Reading an antibody interface on an Hsp90 activator homologue

The target was a protein from Candidatus Nitrosarchaeum limnium containing an Activator of Hsp90 ATPase homologue 1/2-like C-terminal domain. Its site combined exposed strands with a neighbouring helix and was rich in lysine and arginine.

Target sequence: MKNELTVRKTVKISANASKVWDAITNPKVIKKYLFGTKVISTWKVGSEIIFEGNWEGKKFRDKGIIEKIEIQKLFQYTYWSIFSGMEDKKENYSLVTFELSGDDKTTKLTVSQKGFADKASQEHSDKGWRTVLQKIKVLLEE

Starting antibody Fv: VH: EVQLQQSGPELVKPGASVKISCKTSGYTFTDSTIYWVKQSLGKSLEWIGGNNPRTDSTTYKQFFKGKATLTVDKSSSTAYMELRSLTSEDSAVYYCARQDNYIDEGMDFWGQGTSVTVSS VL: DIVMTQSQKFMSTSVGDRVSVTCKSSQNVDHLLAWYQQKPGQSPKALIYSAAFRQSGVPDHFTGSGSGTDFTLTISNVQSADLAEYFCQQDDFPPYTFGGGTKLEIK

In silico complex, binder last:
């Protein structure tokens, strides 16, 4: 049941893996496409990753733990949102994975997210990733 | 509601040309590429090529490069395919379909098809 | 060009059965595989994208699976409305080629 609550979106970007990696791990670049969101992390496996910002006039502070980093290939973290209305417990975290592949001119960037508590959360995330990935592609191909 | 409305059936003589239209509505025309697909009677689907209205770029399957010409008219949100030097082997149903320029979600909306019959 | 092979051209089944339509690509296409349904006299309809994700409005008795080179569309609890031809398409590299189709006939 919970594996059926998954998001997977792929975008093909006319940029090399180094540029795409920078876009998903550099807080200055993330802020440009993620609605002004501030990302705070030491970027080490096992460390916290924090997402802070304002959305529709409401402040948020979402968080997770970095699970995997393979430079220019794989970035994975757990994710919990203050807006979920759920307790900050391990069972209420989802898992976000970024995967990069391609050649020196084009990168396939795939985001997947699993472990949603309900379908409404999955649908919200599905729409959100669609917008975010579009913004990343536009930013990097300008 | 996304819709792709194709022009009506064509009955043409060998050697002639035909221009098929695909009028789109319900989305921003420049956010998707229009692909064209051939289906001969009892046969599989054959990808012809596509036109990305945002960049005005075209891509063709090699076999169709001298046969088909793909164009778009942004002001009317309409894509066109012209087939030239028609032979009986060009008799088929031709579809237009769109695919988002950003996210890979396949060819999610299709036109109703345009039958082209080349009479001997 | 990437060749997409559907080894079963025809399949016959009964209402309530479970059927699997297979598709094989000539090279790795990751998960970039779509399935389409074409009912008699109709245009193709998008069914599955990204190997496993149902398009909006597609019933949940259609499920997709696989990655790399081997892909499967499973139709559980087959219904009479599922009488159609099913096509796979790779969406990794142009030309975005289709499989030869599998016609599902319902007894």
């Amino acid at each position: 049941m919970k594996n059926e609550l998954t998001v997977r979106k792929t975008v093909k970007i006319s940029a090399n893996a180094s540029k795409v990696w920078d876009a998903i791990t550099n807080p200055k670049v993330i802020k440009k496409y993620l609605f002004g969101t501030k990302v705070i992390s030491t970027w080490k496996v096992g460390s916290e990753i924090i997402f802070e910002g304002n959305w529709e006039g409401k402040k948020f502070r979402d968080k997770g733990i970095i699970e995997k980093i393979e430079i220019q290939k794989l970035f994975q973290y757990t994710y919990w949102s203050i807006f979920s209305g759920m307790e900050d417990k391990k069972e209420n975290y989802s898992l976000v994975t970024f995967e990069l592949s391609g050649d020196d001119k084009t990168t396939k960037l795939t985001v997947s997210q699993k472990g949603f508590a309900d379908k409404a959360s999955q649908e919200h995330s599905d729409k959100g990733w669609r917008t975010v990935l579009q913004k990343i592609k536009v930013l990097l191909e300008e | 509601e996304v819709q792709l409305q194709q022009s009506g059936p064509e009955l043409v003589k060998p050697g002639a040309s035909v221009k098929i239209s695909c009028k789109t509505s319900g989305y921003t025309f420049t956010d998707s590429t229009i692909y064209w697909v051939k289906q001969s009677l009892g046969k599989s689907l054959e990808w012809i090529g596509g036109n990305n209205p945002r960049t005005d770029s075209t891509t063709y399957k090699q076999f169709f490069k001298g046969k088909a010409t793909l164009t778009v008219d942004k002001s009317s949100s309409t894509a066109y395919m012209e087939l030239r030097s028609l032979t009986s082997e060009d008799s088929a149903v031709y579809y237009c379909a769109r695919q988002d320029n950003y996210i890979d979600e396949g060819m999610d909306f299709w036109g109703q098809g345009t039958s082209v019959t080349v009479s001997s | 060009d990437i060749v997409m092979t559907q080894s079963q051209k025809f399949m016959s089944t009964s209402v309530g059965d479970r059927v699997s339509v297979t598709c094989k690509s000539s090279q790795n296409v990751d998960h970039l595989l779509a399935w389409y349904q074409q009912k008699p006299g109709q245009s193709p309809k998008a069914l599955i994208y990204s190997a496993a994700f149902r398009q909006s409005g597609v019933p949940d008795h259609f499920t997709g699976s696989g990655s790399g080179t081997d892909f499967t569309l499973t139709i559980s609890n087959v219904q009479s409305a599922d009488l159609a031809e099913y096509f796979c398409q790779q969406d990794d590299f142009p030309p975005y080629t289709f499989g030869g189709g599998t016609k599902l006939e319902i007894k």

All structures and changes in binding described here came from computation rather than experiment. Numbering runs sequentially along each chain. HC and LC mark the antibody's heavy and light chains, and residues without a prefix belong to the target.

At the start, CDR-H3 reached from the strand around K9 and T10 to the helix bearing R130, L133, Q134 and K137. The LC loops covered much of T6 to K12, along with K108. Each candidate was built on the best design so far, the incumbent, and compared with it.

The first candidate, HC Y102L+E105R, ranked far lower in the prediction. In CDR-H3, HC Y102 had packed against Q134 and K137, while HC E105 had formed salt bridges with K9 and R130. No reliable pose emerged. An arginine facing those positive side chains would probably be repelled, but the paired substitutions could not be judged separately.

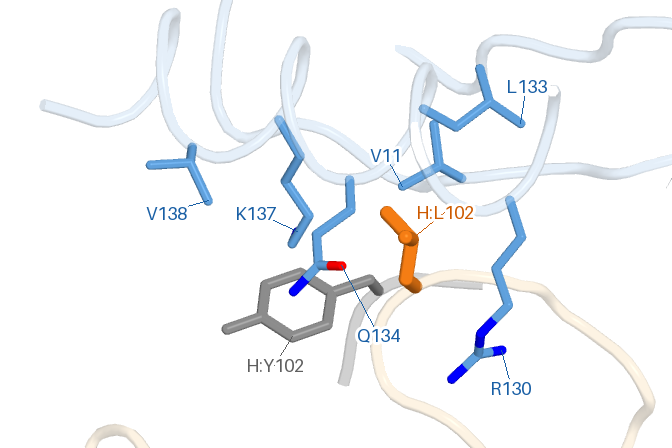
HC Y102L near L133, Q134 and K137, with the old side chain gray, the new one orange and target residues blue. Here and below, any dashes link polar atoms that lie close in one sampled model; the text counts only contacts that most of the models share.

With HC I103L, the modelled interaction got weaker. This CDR-H3 isoleucine had bridged strand and helix, touching K9, R130 and L133. Leucine kept only the helix contacts, and the HC D100 salt bridge to R130 and an LC S50 hydrogen bond to R8 also disappeared. Since the two residues are isomers, shape was the likely issue.

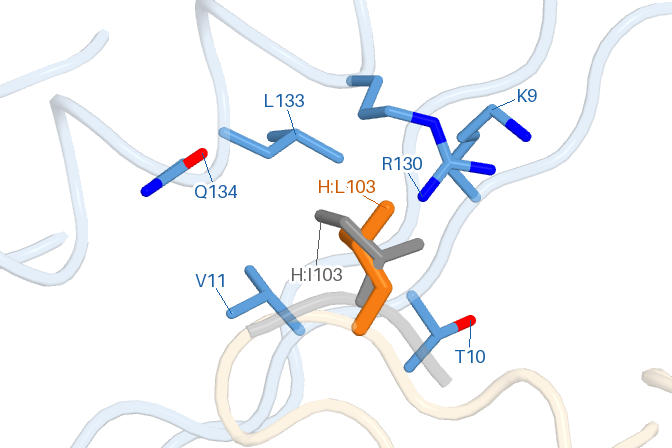
HC I103L among K9, R130 and L133.

LC F53D came out far behind in the prediction. The phenylalanine in CDR-L2 had lain across T6, V7 and R8, and the variant could not be placed with confidence. Aspartate might seem a natural partner for arginine, but it presumably could not replace the broad nonpolar face of the ring.

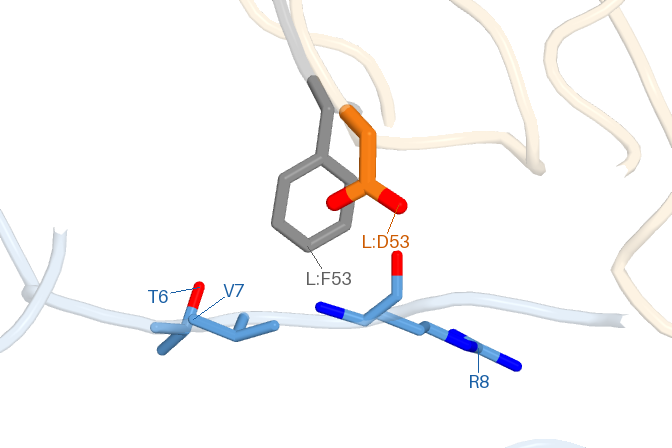
LC F53D beside T6, V7 and R8.

LC W32, introduced by the substitution L32W, was computed to be strongly unfavorable. The CDR-L1 leucine had rested on T10, and with tryptophan there was no dependable pose. The much larger indole may have lacked room against the strand.

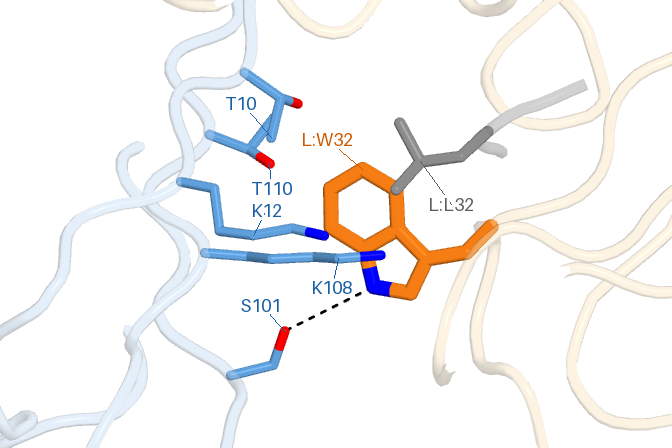
LC L32W near T10, K12 and K108.

Predicted affinity rose with LC D30E+A52S, which became the incumbent. In CDR-L1, the longer glutamate kept the salt bridge to K108 and added a hydrogen bond to S101. In CDR-L2, alanine had only grazed R8, whereas the serine hydroxyl hydrogen-bonded to it. Both were plausible contributors, though neither was tested alone.

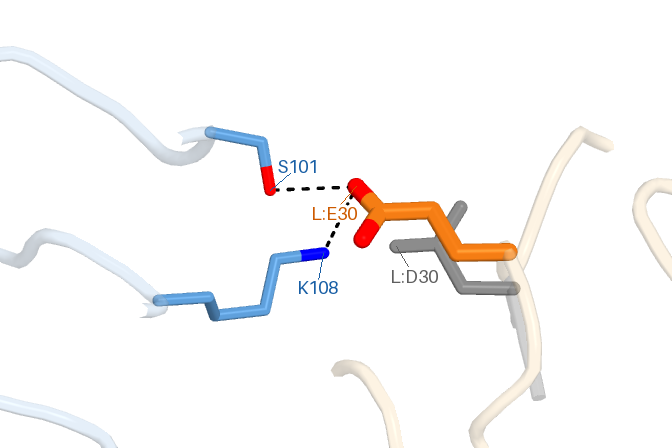
LC D30E with S101 and K108.

HC I103L, tried on this new background, ranked lower. This time leucine touched K9, R130 and L133 just as isoleucine had, so the contacts did not explain the result. Branching close to the backbone may have helped isoleucine fit or steady the loop.

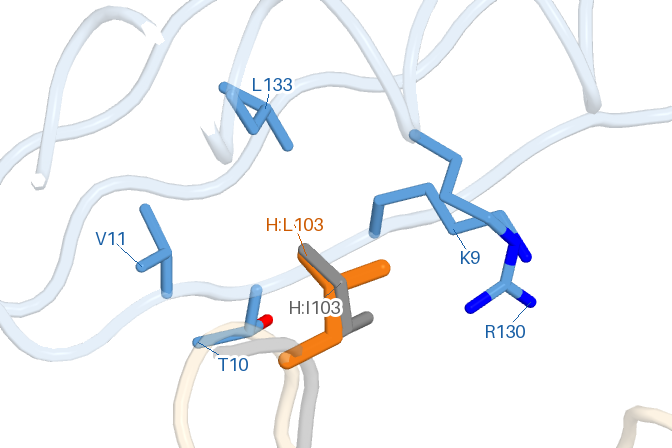
HC I103L alongside K9, V11, R130 and L133.

HC I103H made the modelled interaction much weaker and gave no trustworthy pose. A polar ring was probably a poor replacement for an aliphatic side chain lying against L133 and the hydrocarbon stems of K9 and R130.

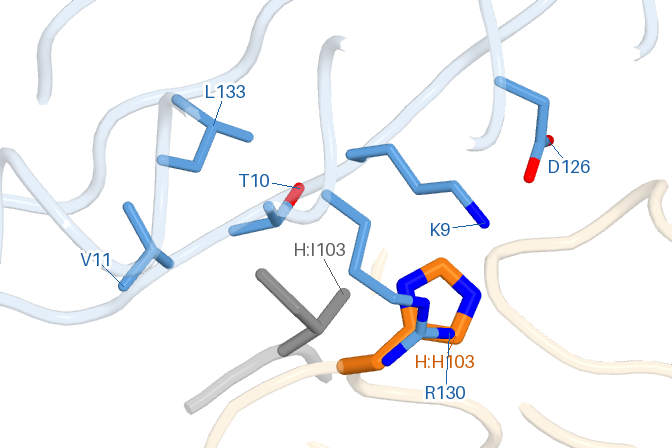
HC I103H overlaid on the earlier design's pose, near K9, R130 and L133.

For LC S52F, predicted affinity fell sharply. Phenylalanine had no hydroxyl to continue the hydrogen bond with R8, and no convincing pose was found. Because alanine had been tolerated here, bulk seemed a likelier cause than the missing bond alone.

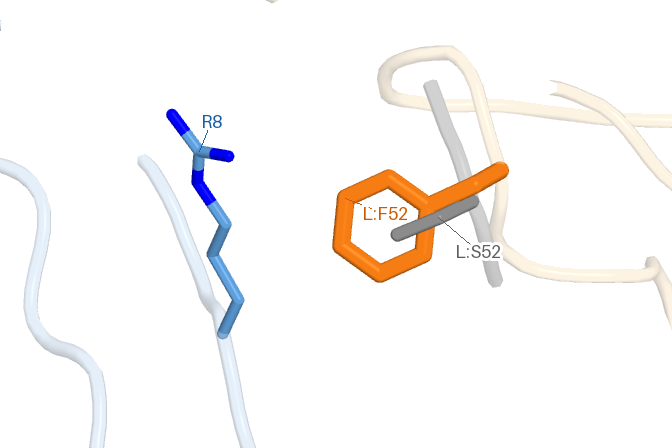
LC S52F next to R8.

The candidate HC D104I+LC F53N came out behind in the prediction. In CDR-H3, isoleucine kept the backbone hydrogen bond with T10 and the packing on K12, gave up aspartate's salt bridge to K12, and gained packing on T10. Asparagine traded the ring's contact with T6, V7 and R8 for a hydrogen bond to the R8 backbone. Hydrogen bonds from LC S50 to R8 and LC D91 to K12 were also lost. Either substitution could have been responsible.

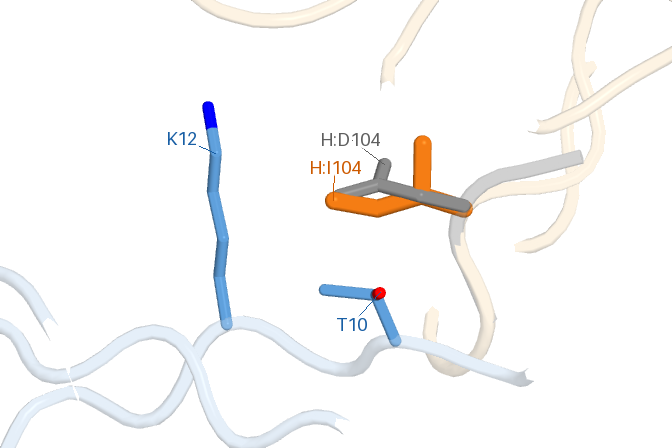
HC D104I against T10 and K12.

LC F93K ranked higher and was carried forward as the incumbent. The CDR-L3 phenylalanine had made no consistent contact with the target, and lysine only brushed K12, so direct contacts offered little explanation. One possibility is that a soluble side chain suited this spot better than an unused aromatic ring.

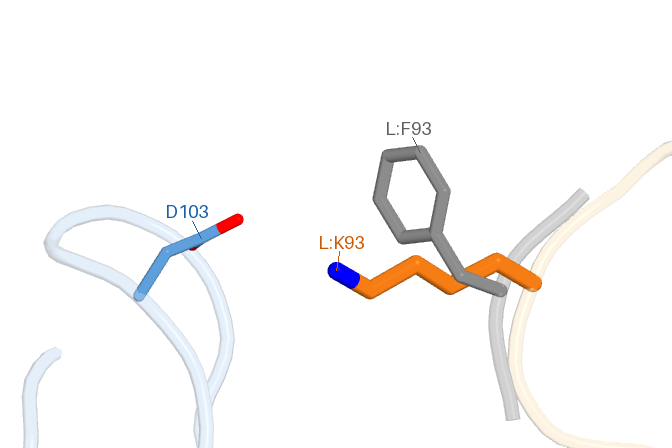
LC F93K with the target's D103.

LC E30Y+L32T was computed to be highly unfavorable, and its pose was uncertain. The glutamate had engaged S101 and K108, and the leucine had packed on T10. Tyrosine cannot form a salt bridge and threonine offers less nonpolar surface, so either change, or both, may have undermined CDR-L1.

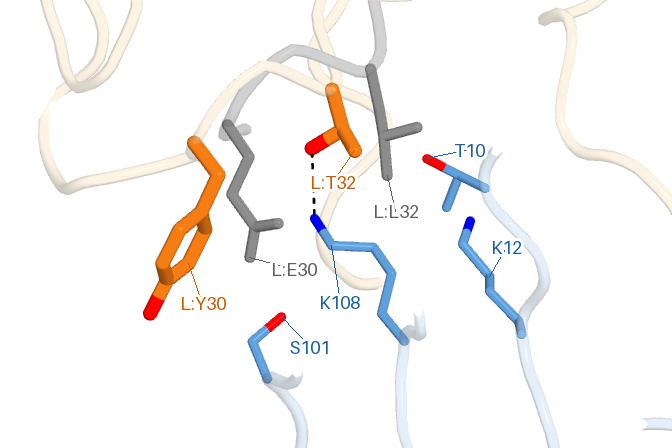
LC E30Y and LC L32T near T10, S101 and K108.

With HC Y102L alone, predicted affinity dropped steeply. Tyrosine had covered both Q134 and K137, whereas leucine reached only K137. The long, flat ring appeared necessary to span this turn of the helix. This substitution was thus costly even without the charge reversal that had accompanied it earlier.

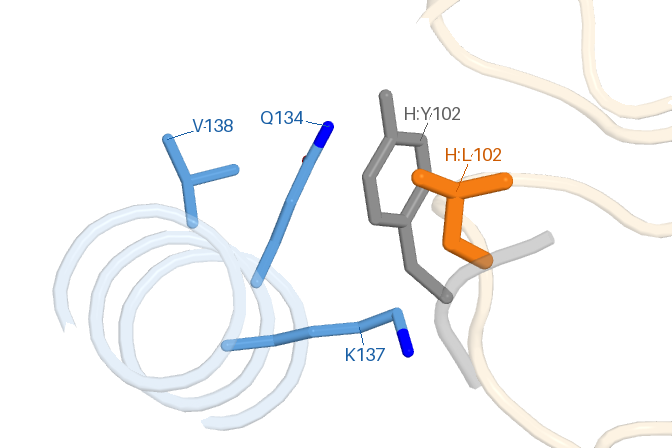
HC Y102L beside Q134, K137 and V138.

HC Y102V+LC F53K ranked far lower. Valine kept Q134 but lost K137. Lysine replaced the phenylalanine's packing with a hydrogen bond to the R8 backbone and brought its positive charge close to K9. The pose shifted, so that HC N52 hydrogen-bonded to S14 and HC R54 formed a salt bridge with E141. Meanwhile, HC E105 and LC Y49 lost their bonds to K9, and LC E30 lost S101. The new contacts apparently did not make up for the old ones.

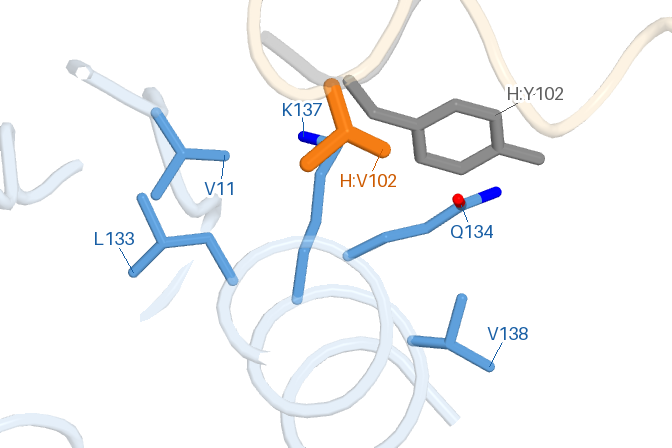
HC Y102V near L133, Q134 and K137.

The modelled interaction was much weaker with LC F53G. Glycine made no lasting contact where the ring had covered T6, V7 and R8, and LC S50 lost a hydrogen bond to R8, although HC Y102 gained contact with V138. As glycine adds neither charge nor bulk, this suggested that the ring itself was valuable.

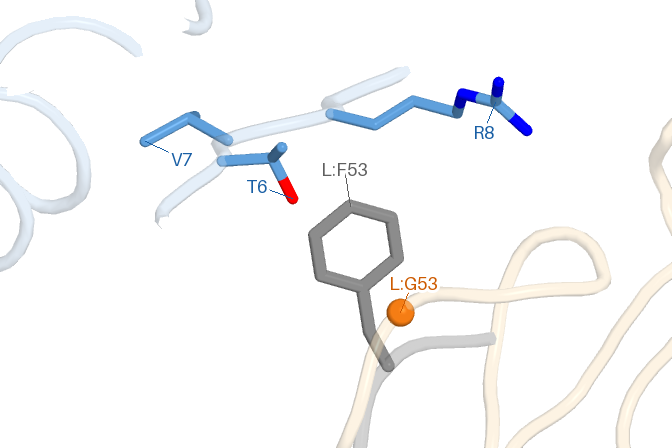
LC F53G beside T6, V7 and R8.

HC D104V came out ahead in the prediction and became the incumbent. In this background aspartate had packed on K12 without a salt bridge. Valine retained that packing and the backbone hydrogen bond with T10, and added packing on T10, although LC Y49 lost its hydrogen bond to K9. Valine favors extended backbones and offers a compact nonpolar surface, which probably suited pairing with the target strand. The similar contacts of HC I104 hinted that LC F53N had caused that earlier setback, without establishing it.

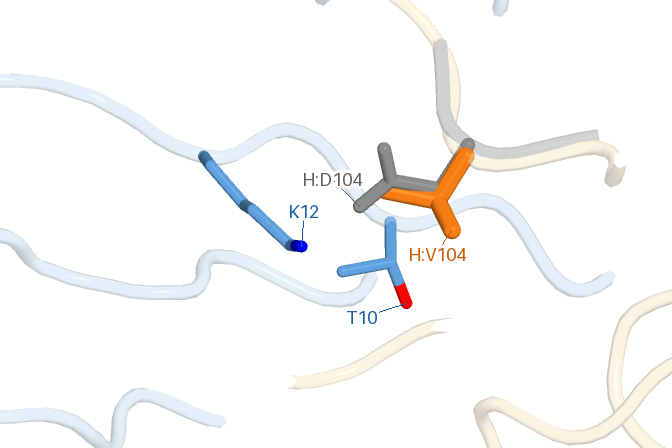
HC D104V against T10 and K12.

Predicted affinity fell with LC S52V. Valine merely grazed R8, to which serine had hydrogen-bonded. LC S50 also lost a hydrogen bond to R8, and LC F53 lost contact with V7. Even a modest branched side chain seemed to disturb its CDR-L2 neighbours.

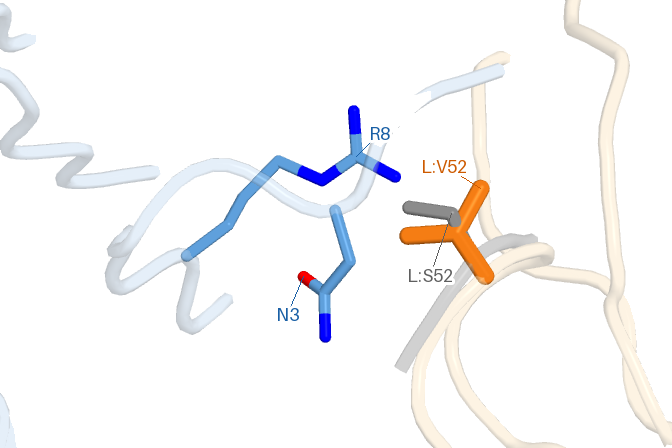
LC S52V near N3 and R8.

The best design overall combined HC D104V with LC D30E+A52S+F93K. It ranked far higher than the starting antibody, and its predicted interface was confident.

Final sequence: VH: EVQLQQSGPELVKPGASVKISCKTSGYTFTDSTIYWVKQSLGKSLEWIGGNNPRTDSTTYKQFFKGKATLTVDKSSSTAYMELRSLTSEDSAVYYCARQDNYIVEGMDFWGQGTSVTVSS VL: DIVMTQSQKFMSTSVGDRVSVTCKSSQNVEHLLAWYQQKPGQSPKALIYSASFRQSGVPDHFTGSGSGTDFTLTISNVQSADLAEYFCQQDDKPPYTFGGGTKLEIK

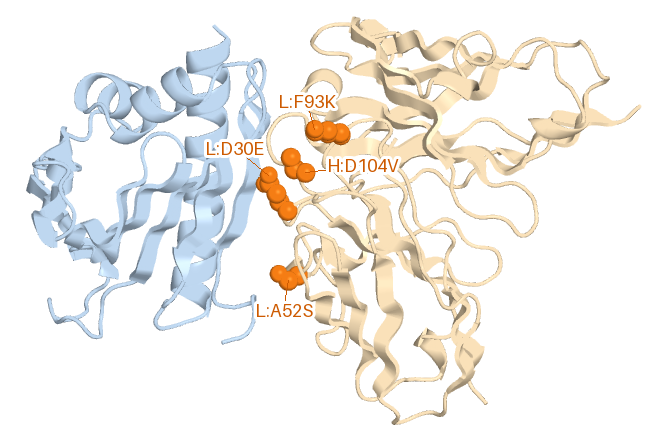
The final complex, with the target pale blue, the antibody pale orange and side chains that differ from the start as orange spheres.

For this target, the predictions favored nonpolar packing of the right shape, flanked by well-placed polar contacts. On the helix side, they favored tyrosine at HC 102 across Q134 and K137, and isoleucine at HC 103 among K9, R130 and L133. Along the strand, they favored valine at HC 104 with its backbone paired to T10, leucine at LC 32 on T10, and phenylalanine at LC 53 over T6 to R8.

The best model met the target's positive charges with HC E105 at K9 and R130, and LC E30 and LC D92 at K108. The LC D91 and LC D92 backbones held K12, while the small hydroxyl side chains of LC S50 and LC S52 engaged R8. Several of these were never varied alone, so their individual worth remained uncertain. Lysine was preferred at LC 93, for unclear reasons.

The predictions argued against shrinking the aromatics at HC 102 and LC 53, reshaping HC 103, or adding bulk at LC 32 and LC 52. More tentatively, they disfavored positive charge beside K9 and R130. Nor did a basic surface call for acids everywhere: where a residue lay against the strand, nonpolar contact was computed to serve better.